A nanobody against a bacterial mRNA interferase

The surface that this nanobody covers on its target, a bacterial mRNA interferase, is made mostly of strands and the loops beside them. It offers hydrophobic side chains to lean against, exposed backbone to pair with, and polar loop residues that can form hydrogen bonds. All structures and outcomes here are computed predictions, not measured results.

Target sequence: MKIGDVYLVEIPTDGGHEQAGLRPALIVQSEEKINELPTVLIVPLTSKTKATIFPFTFLIEPNQSNNLSSSSVALVFQLRAIDKRRLKHKIGKLEKRMILHMKQILKEIMELNTK

Starting nanobody: EVKLVESGGGLVQPGGSLRLSCAASGFDFSGDNMGWYRQTPGKQRDLVADIKPNGKTYYGDSVKGRFTISRDNTKNTVYLQMNSLKPEDTAVYYCARIAKRGGLYRIYWGQGTQVTVSS

Structure prediction before any mutation:
């Protein structure tokens, strides 16, 4: 599990009798000491491309590396920790240039652009 | 009812080959992504390969160049050709229908078939 990996993440259900839905998300957690943590940091993805009207988002077009089925928007401002057990399946990896772009947005959110 | 029935698993020596088959019924096979996942004890199921309705494929890094996924829409069957097998390929292999509606994925599973790579 590395930064920029695309995972399907389980969405919680109320009843537990139906198959849970899965959504794609980006891993933003360092692999260092990941096995010692119960949670992982993720950036959610949405297929609702109008979400680009919000700051701290970026568009991802599907390709053979990321294996997304449709145009998606990374909602970087919704960075969150989730239980590692909700990470179900790696389906791909974000391209290197897009990983760098995501990292730059994270720096802006955290005010890390200044030395 | 969605049914996925795998076959072709077994014991093979390192460097050997196996061909897995999955017969599918109960859905519009030609319209959905189909795939193969694998699972070792104590771990989650990992995507090995998938194939889209338009024939485009994806492979996990550990199997790229060794495995080939294909589909036959006239027989509602998906295949996994596994070449140059390694001990780390030992797992239960699951056929999967990967359905997406409105941004939500649902995965329907077969029963699994054991592949063991051992000298």

Residues are numbered sequentially along each chain, without an antibody numbering scheme. At the start, the binder's CDR3 loop lays Y105 against target L8, L22 and P24, while D50 and K52 in CDR2 hydrogen-bond to target N67. The binder's framework meets the target strand around H89 and I91. Each mutant is made from the running best, initially this starting design, and compared with it.

1. Q: What happens when binder K becomes N at position 56, in CDR2? A: The mutant ranks higher and becomes the running best. Neither the lysine nor the asparagine keeps a lasting contact with the target, so the contacts do not explain the gain. The mutation removes a positive charge and shortens a flexible side chain, but any benefit from that is conjecture.

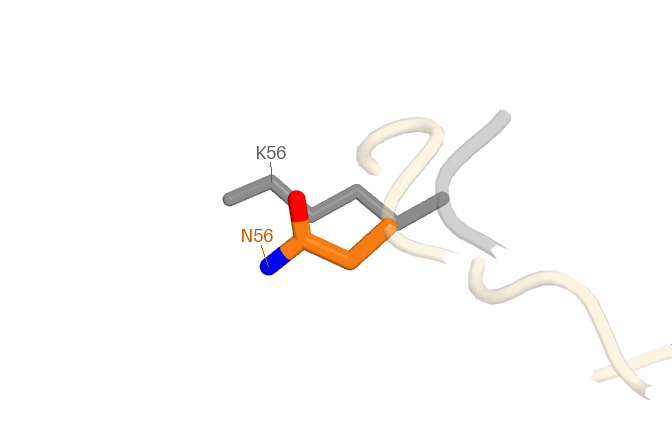
K to N at position 56, with the old side chain gray and the new one orange; target residues, blue in the close-ups, are too distant to appear here. Each close-up shows one of several predicted models, with close polar atoms joined by dashes; the discussion ignores those that don't recur across predictions.

2. Q: How does N to K at position 33, in CDR1, fare? A: Predicted binding is much weaker. The asparagine forms a hydrogen bond with target S69, whereas the lysine only grazes target N67 and S69. A new contact between binder I107 and target H89 does not compensate. A long, charged side chain may be hard to accommodate beside this target loop, and N33 stays.

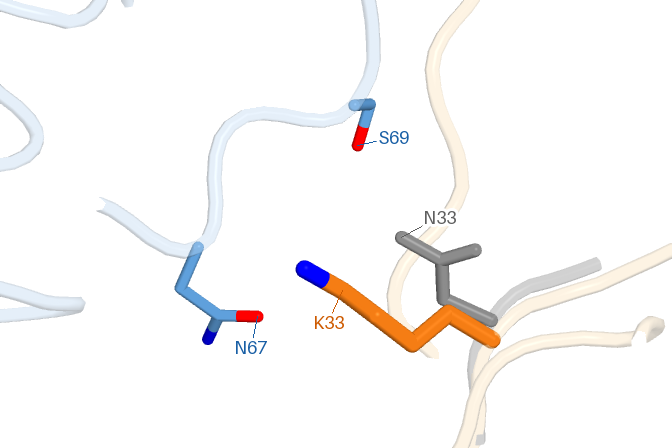
N to K at position 33, with target N67 and S69.

3. Q: And N to L at position 33? A: This mutant also ranks far lower and is set aside. The asparagine that bonds to target S69 is gone, and the leucine cannot be placed reliably, so its contacts offer no explanation. Since leucine is uncharged, charge alone cannot account for both results; extra bulk is a plausible common cause.

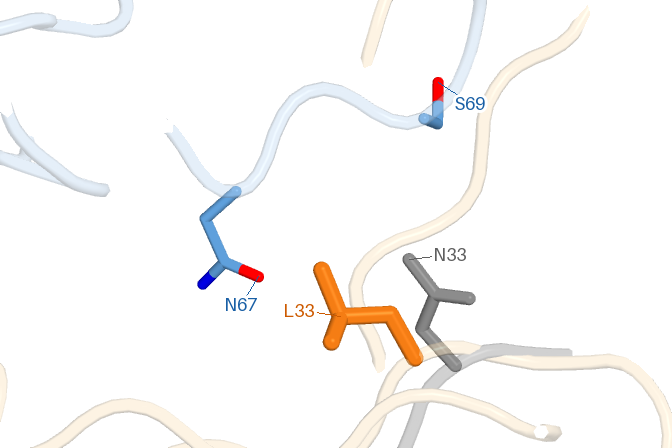
N to L at position 33, with target N67 and S69.

4. Q: In CDR3, what follows from Y to H at position 105? A: The mutation is predicted to diminish binding. Tyrosine rests against target L8, L22 and P24, pairs its backbone with that of L22, and hydrogen-bonds to S69. Histidine keeps the packing partners and backbone pairing, but trades the S69 bond for another to the L22 backbone. Its smaller, more polar ring probably suits this hydrophobic patch less well, and Y105 is retained.

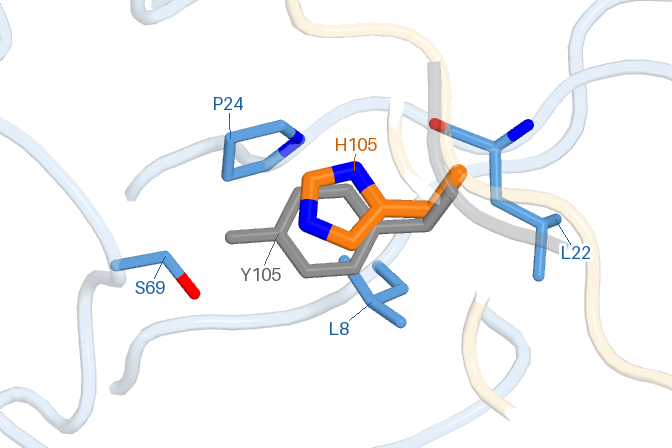
Y to H at position 105, with target L8, L22, P24 and S69.

5. Q: What does D to A at position 50, in CDR2, do? A: It is predicted to diminish binding sharply, so D50 stays. Aspartate hydrogen-bonds to target N67, which alanine's methyl group scarcely reaches. Binder K52 also loses its bond to N67, resting against it and bonding to the target L68 backbone instead. Binder Y37 and R45 let go of target H89, with Y37 turning to the K90 backbone. The aspartate seems to help organize contacts well beyond its own.

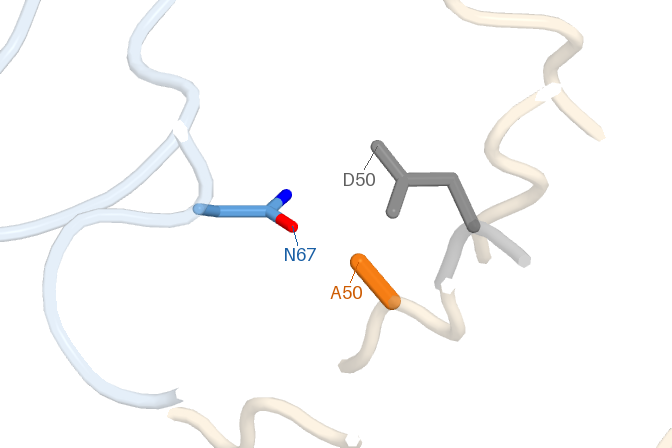
D to A at position 50, with target N67.

6. Q: Suppose the mutation is Y to M at position 105? A: Predicted binding is about the same, and the running best stands. Methionine holds on to target L8 and L22 and keeps the backbone pairing, but gives up P24 and the bond to S69. Binder R106 gains a contact with target Q19. A sizeable hydrophobic side chain can apparently serve here without a ring or a hydroxyl.

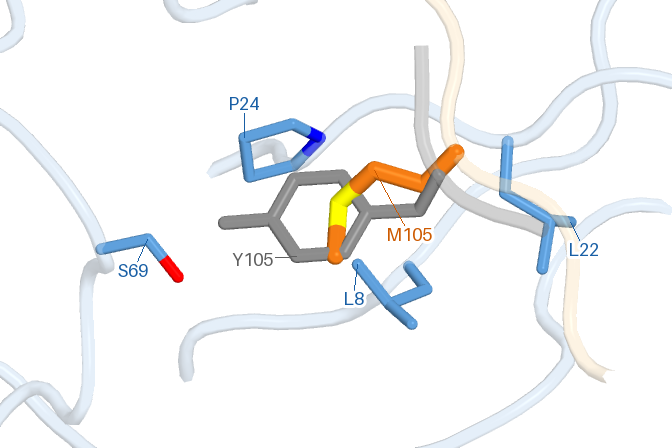
Y to M at position 105, with target L8, L22, P24 and S69.

7. Q: Where does D to T at position 50 rank? A: Far lower than the running best, which is kept. Threonine still hydrogen-bonds to target N67, yet binder K52 merely touches that residue, binder R45 loses its bond to target H89, and binder Y58 leaves target I91. New contacts from binder Y37 and L47 to target K90 do not make up for this. A bond to N67 is evidently insufficient; aspartate's negative charge may also help position K52.

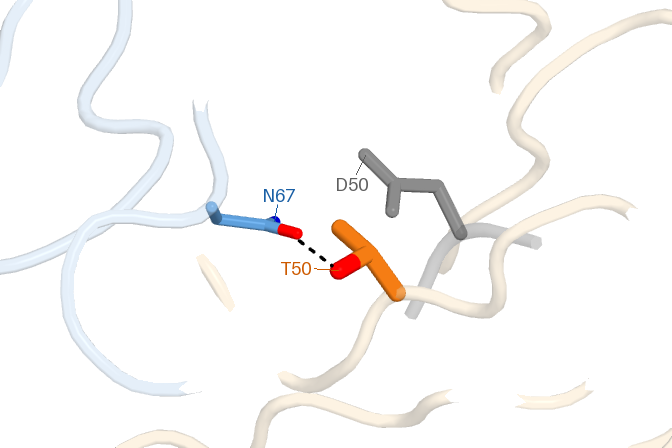
D to T at position 50, with target N67.

8. Q: What comes of L to M at position 104, in CDR3? A: The mutant ranks about level and is not carried forward. Leucine lies against target G21 and R23, and methionine adds L22 to these. Elsewhere, binder D61 forms a salt bridge with target K93. The two hydrophobic side chains appear interchangeable in this setting, despite the added contacts.

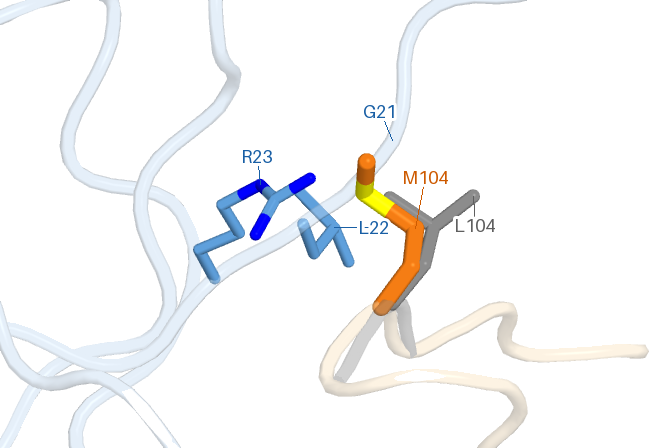
L to M at position 104, with target G21, L22 and R23.

9. Q: How about K to H at position 100, also in CDR3? A: Predicted binding is stronger, and H100 joins N56 in the running best. Lysine hydrogen-bonds to target S70, while histidine settles against S69. Binder Y105 now also presses on S69, and the backbone of binder G102 bonds to target S47. A compact ring may seat CDR3 against this serine-bearing loop better than a long, charged chain does.

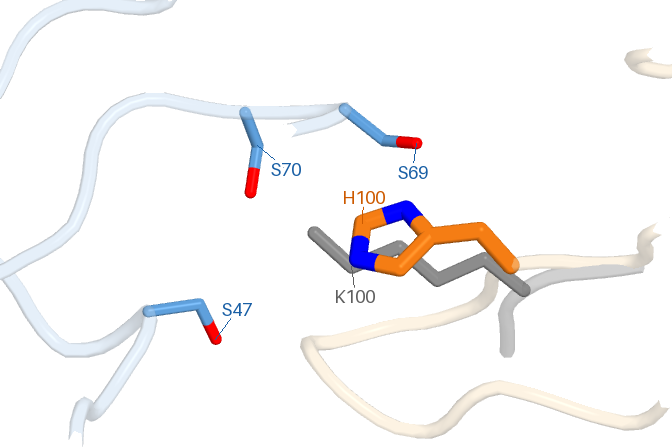
K to H at position 100, with target S47, S69 and S70.

10. Q: What is the effect of D to L at position 50? A: Predicted binding is weaker, and aspartate remains. Leucine replaces the hydrogen bond to target N67 with packing against N67 and I91. New contacts form with target K90 and N63, but binder N33, Y37 and Q44 lose their links to target S69, H89 and L87, respectively. Hydrophobic contact may recover some of what the carboxylate provides, though not all.

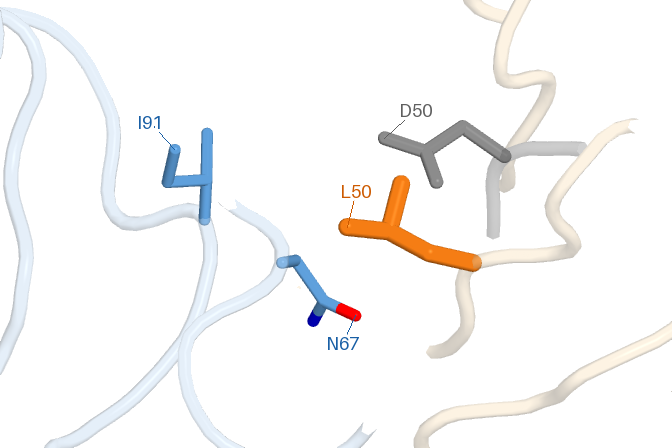
D to L at position 50, with target N67 and I91.

11. Q: How does the design respond to Y to N at position 105? A: It ranks lower, so tyrosine stays. Asparagine still touches target L8 and L22, keeps the backbone pairing and adds a bond to the L22 backbone. It loses tyrosine's contact with target P24 and all its interactions with S69. Given that methionine is tolerated without those, the likelier problem is a small polar group on a hydrophobic patch.

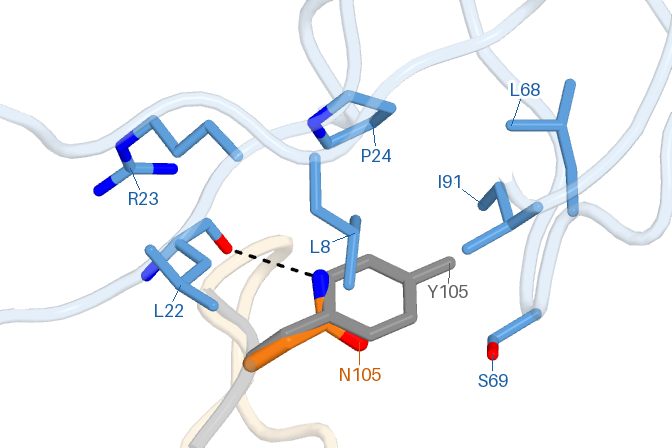
Y to N at position 105, with target residues including L8, L22, P24 and S69.

12. Q: In CDR1, what about G to S at position 31? A: Predicted binding is essentially unchanged, and glycine is kept. Neither residue engages the target consistently. A small added side chain seems to be tolerated here, with nothing on the target for its hydroxyl to hold.

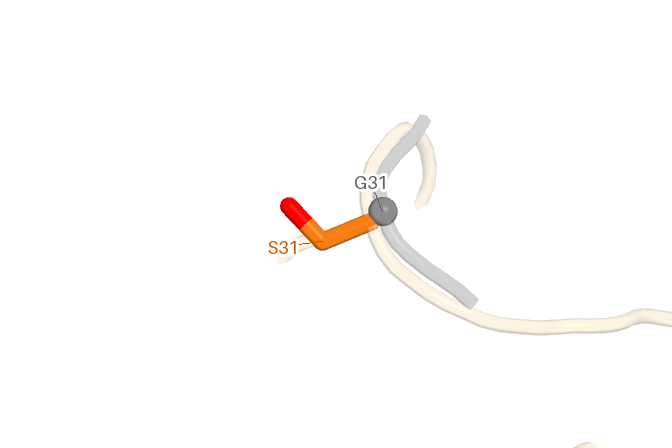
G to S at position 31, with no target residue near enough to be shown.

13. Q: With binder H100 now in place, what does Y to H at position 105 do? A: Once again it is predicted to diminish binding, and it is dropped. Histidine keeps target L8, L22 and P24, the backbone pairing and, this time, a hydrogen bond to S69. It lacks tyrosine's snug contact with S69 and its bond to that residue's backbone, while binder G102 gains a backbone bond to target R23. A loss with or without an S69 bond again points to reduced hydrophobic bulk.

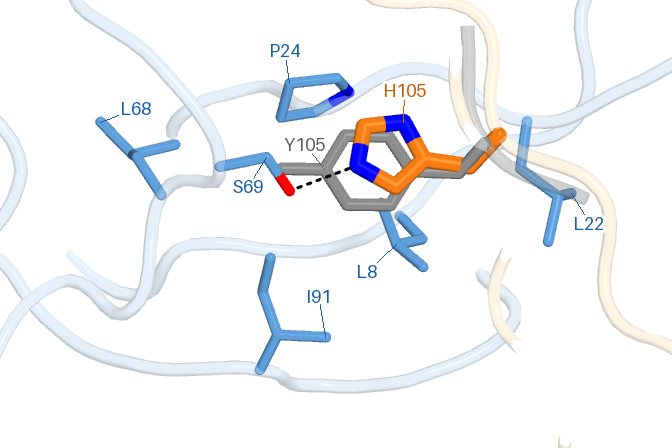
Y to H at position 105, with target L8, L22, P24, L68, S69 and I91.

14. Q: What happens with Y to R at position 58, in CDR2, together with H to F at position 100? A: The pair ranks far lower and is not kept. Y58 covers target N67, I91 and G92; arginine rests only on N67 and bonds to the I91 backbone. Phenylalanine keeps histidine's contact with target S69 and adds S70. Binder N33, R45 and L47 lose their holds on target S69, H89 and I91, respectively, although binder I107 reaches H89. Poorer hydrophobic cover of I91 may matter, but neither mutation can be blamed alone.

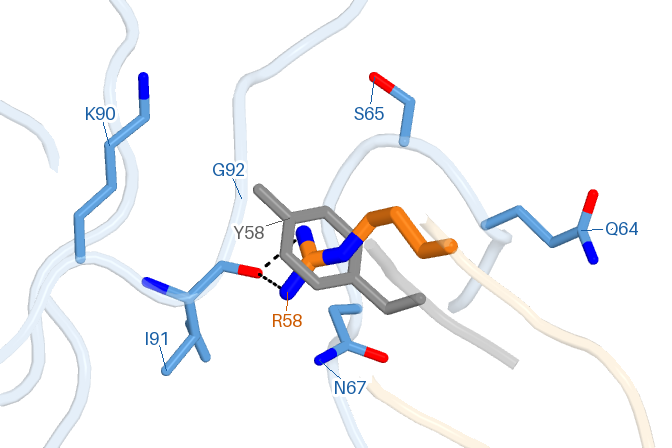
Y to R at position 58, with target residues including N67, I91 and G92.

15. Q: And N to T at position 33, together with L to M at position 104? A: The combination is predicted to boost binding, and both mutations enter the running best. Threonine gives up the bond to target S69 and finds no regular partner, so that bond is dispensable here. Methionine keeps target G21 and R23 and extends to I11 and L22. Binder K52 gains a bond to the target N67 backbone, and binder Y108 meets target Q19. Methionine alone makes little difference in mutant 8, which suggests a role for threonine, but the background has changed and the credit cannot be divided.

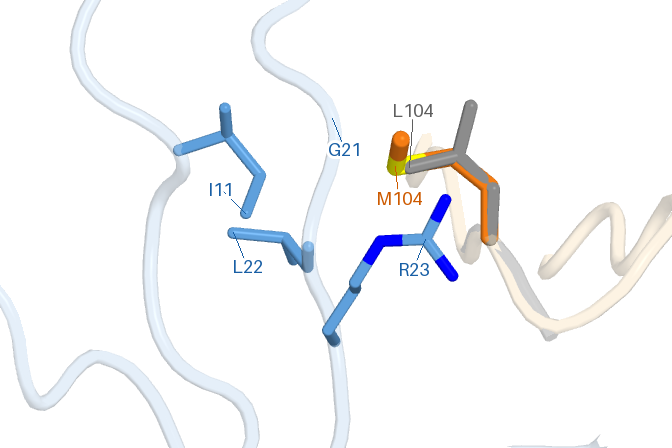
L to M at position 104, with target I11, G21, L22 and R23.

16. Q: In CDR3, what results from G to A at position 102 plus G to I at position 103? A: Predicted binding is far weaker, and both glycines stay. They only brush the target around R23 and S47. Alanine likewise makes light contact, while isoleucine presses against target R23, P24, L45, T46 and S47. Meanwhile, binder K52 loses its bond to the target N67 backbone, and binder Y105 and R106 lose their packing against target S69 and G21, respectively. The added bulk or reduced flexibility may distort the loop, though the two mutations are not tested separately.

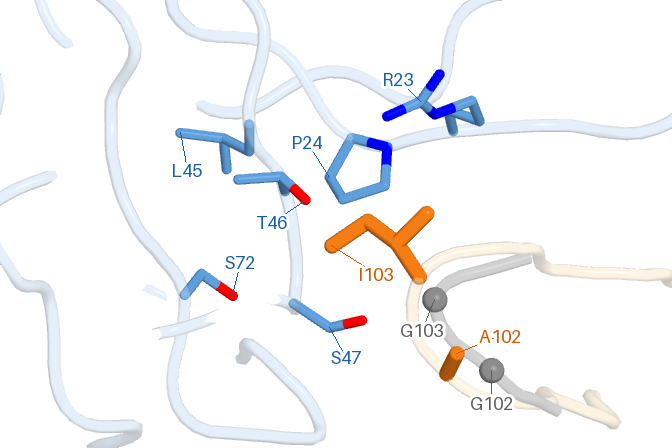
G to A at position 102 and G to I at position 103, with target R23, P24, L45, T46, S47 and S72.

The overall best is mutant 15, which carries N to T at position 33, K to N at position 56, K to H at position 100 and L to M at position 104. It ranks far higher than the start, and its interface is predicted with confidence.

Final nanobody: EVKLVESGGGLVQPGGSLRLSCAASGFDFSGDTMGWYRQTPGKQRDLVADIKPNGNTYYGDSVKGRFTISRDNTKNTVYLQMNSLKPEDTAVYYCARIAHRGGMYRIYWGQGTQVTVSS

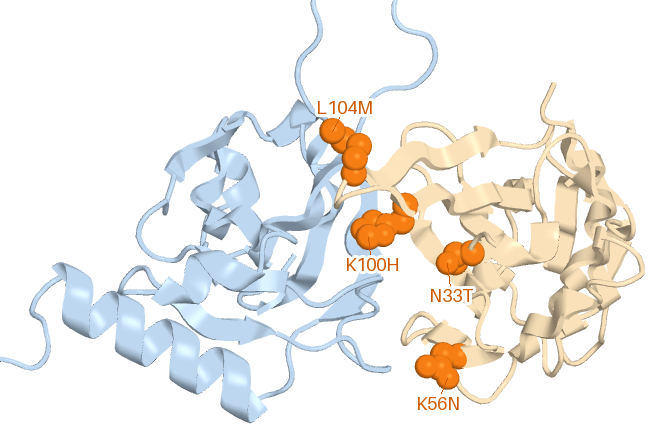
The whole final complex, with the target pale blue, the binder pale orange and the side chains that differ from the start as orange spheres.

On the target's L8, L22 and P24 patch, the predictions favor a large, mostly hydrophobic side chain at binder position 105, tyrosine or methionine, with its backbone paired to L22. Leucine or methionine suits neighboring position 104. At the target loop bearing N67 and S69, they favor binder D50 beside K52 for hydrogen bonding, and histidine over lysine at position 100. Binder Y37, R45, L47, Y58 and W109 hold the target strand from H89 to G92, and binder D61 pairs with target K93, although none of these is tested alone.

At the binder's margins, the predictions favor asparagine over lysine at position 56 and a small polar residue at position 33. They disfavor lysine or leucine at 33, alanine, threonine or leucine at 50, and histidine or asparagine at 105. They also argue against combining R58 with F100, and against filling in the glycines at 102 and 103 with alanine and isoleucine, even though the isoleucine touches more of the target.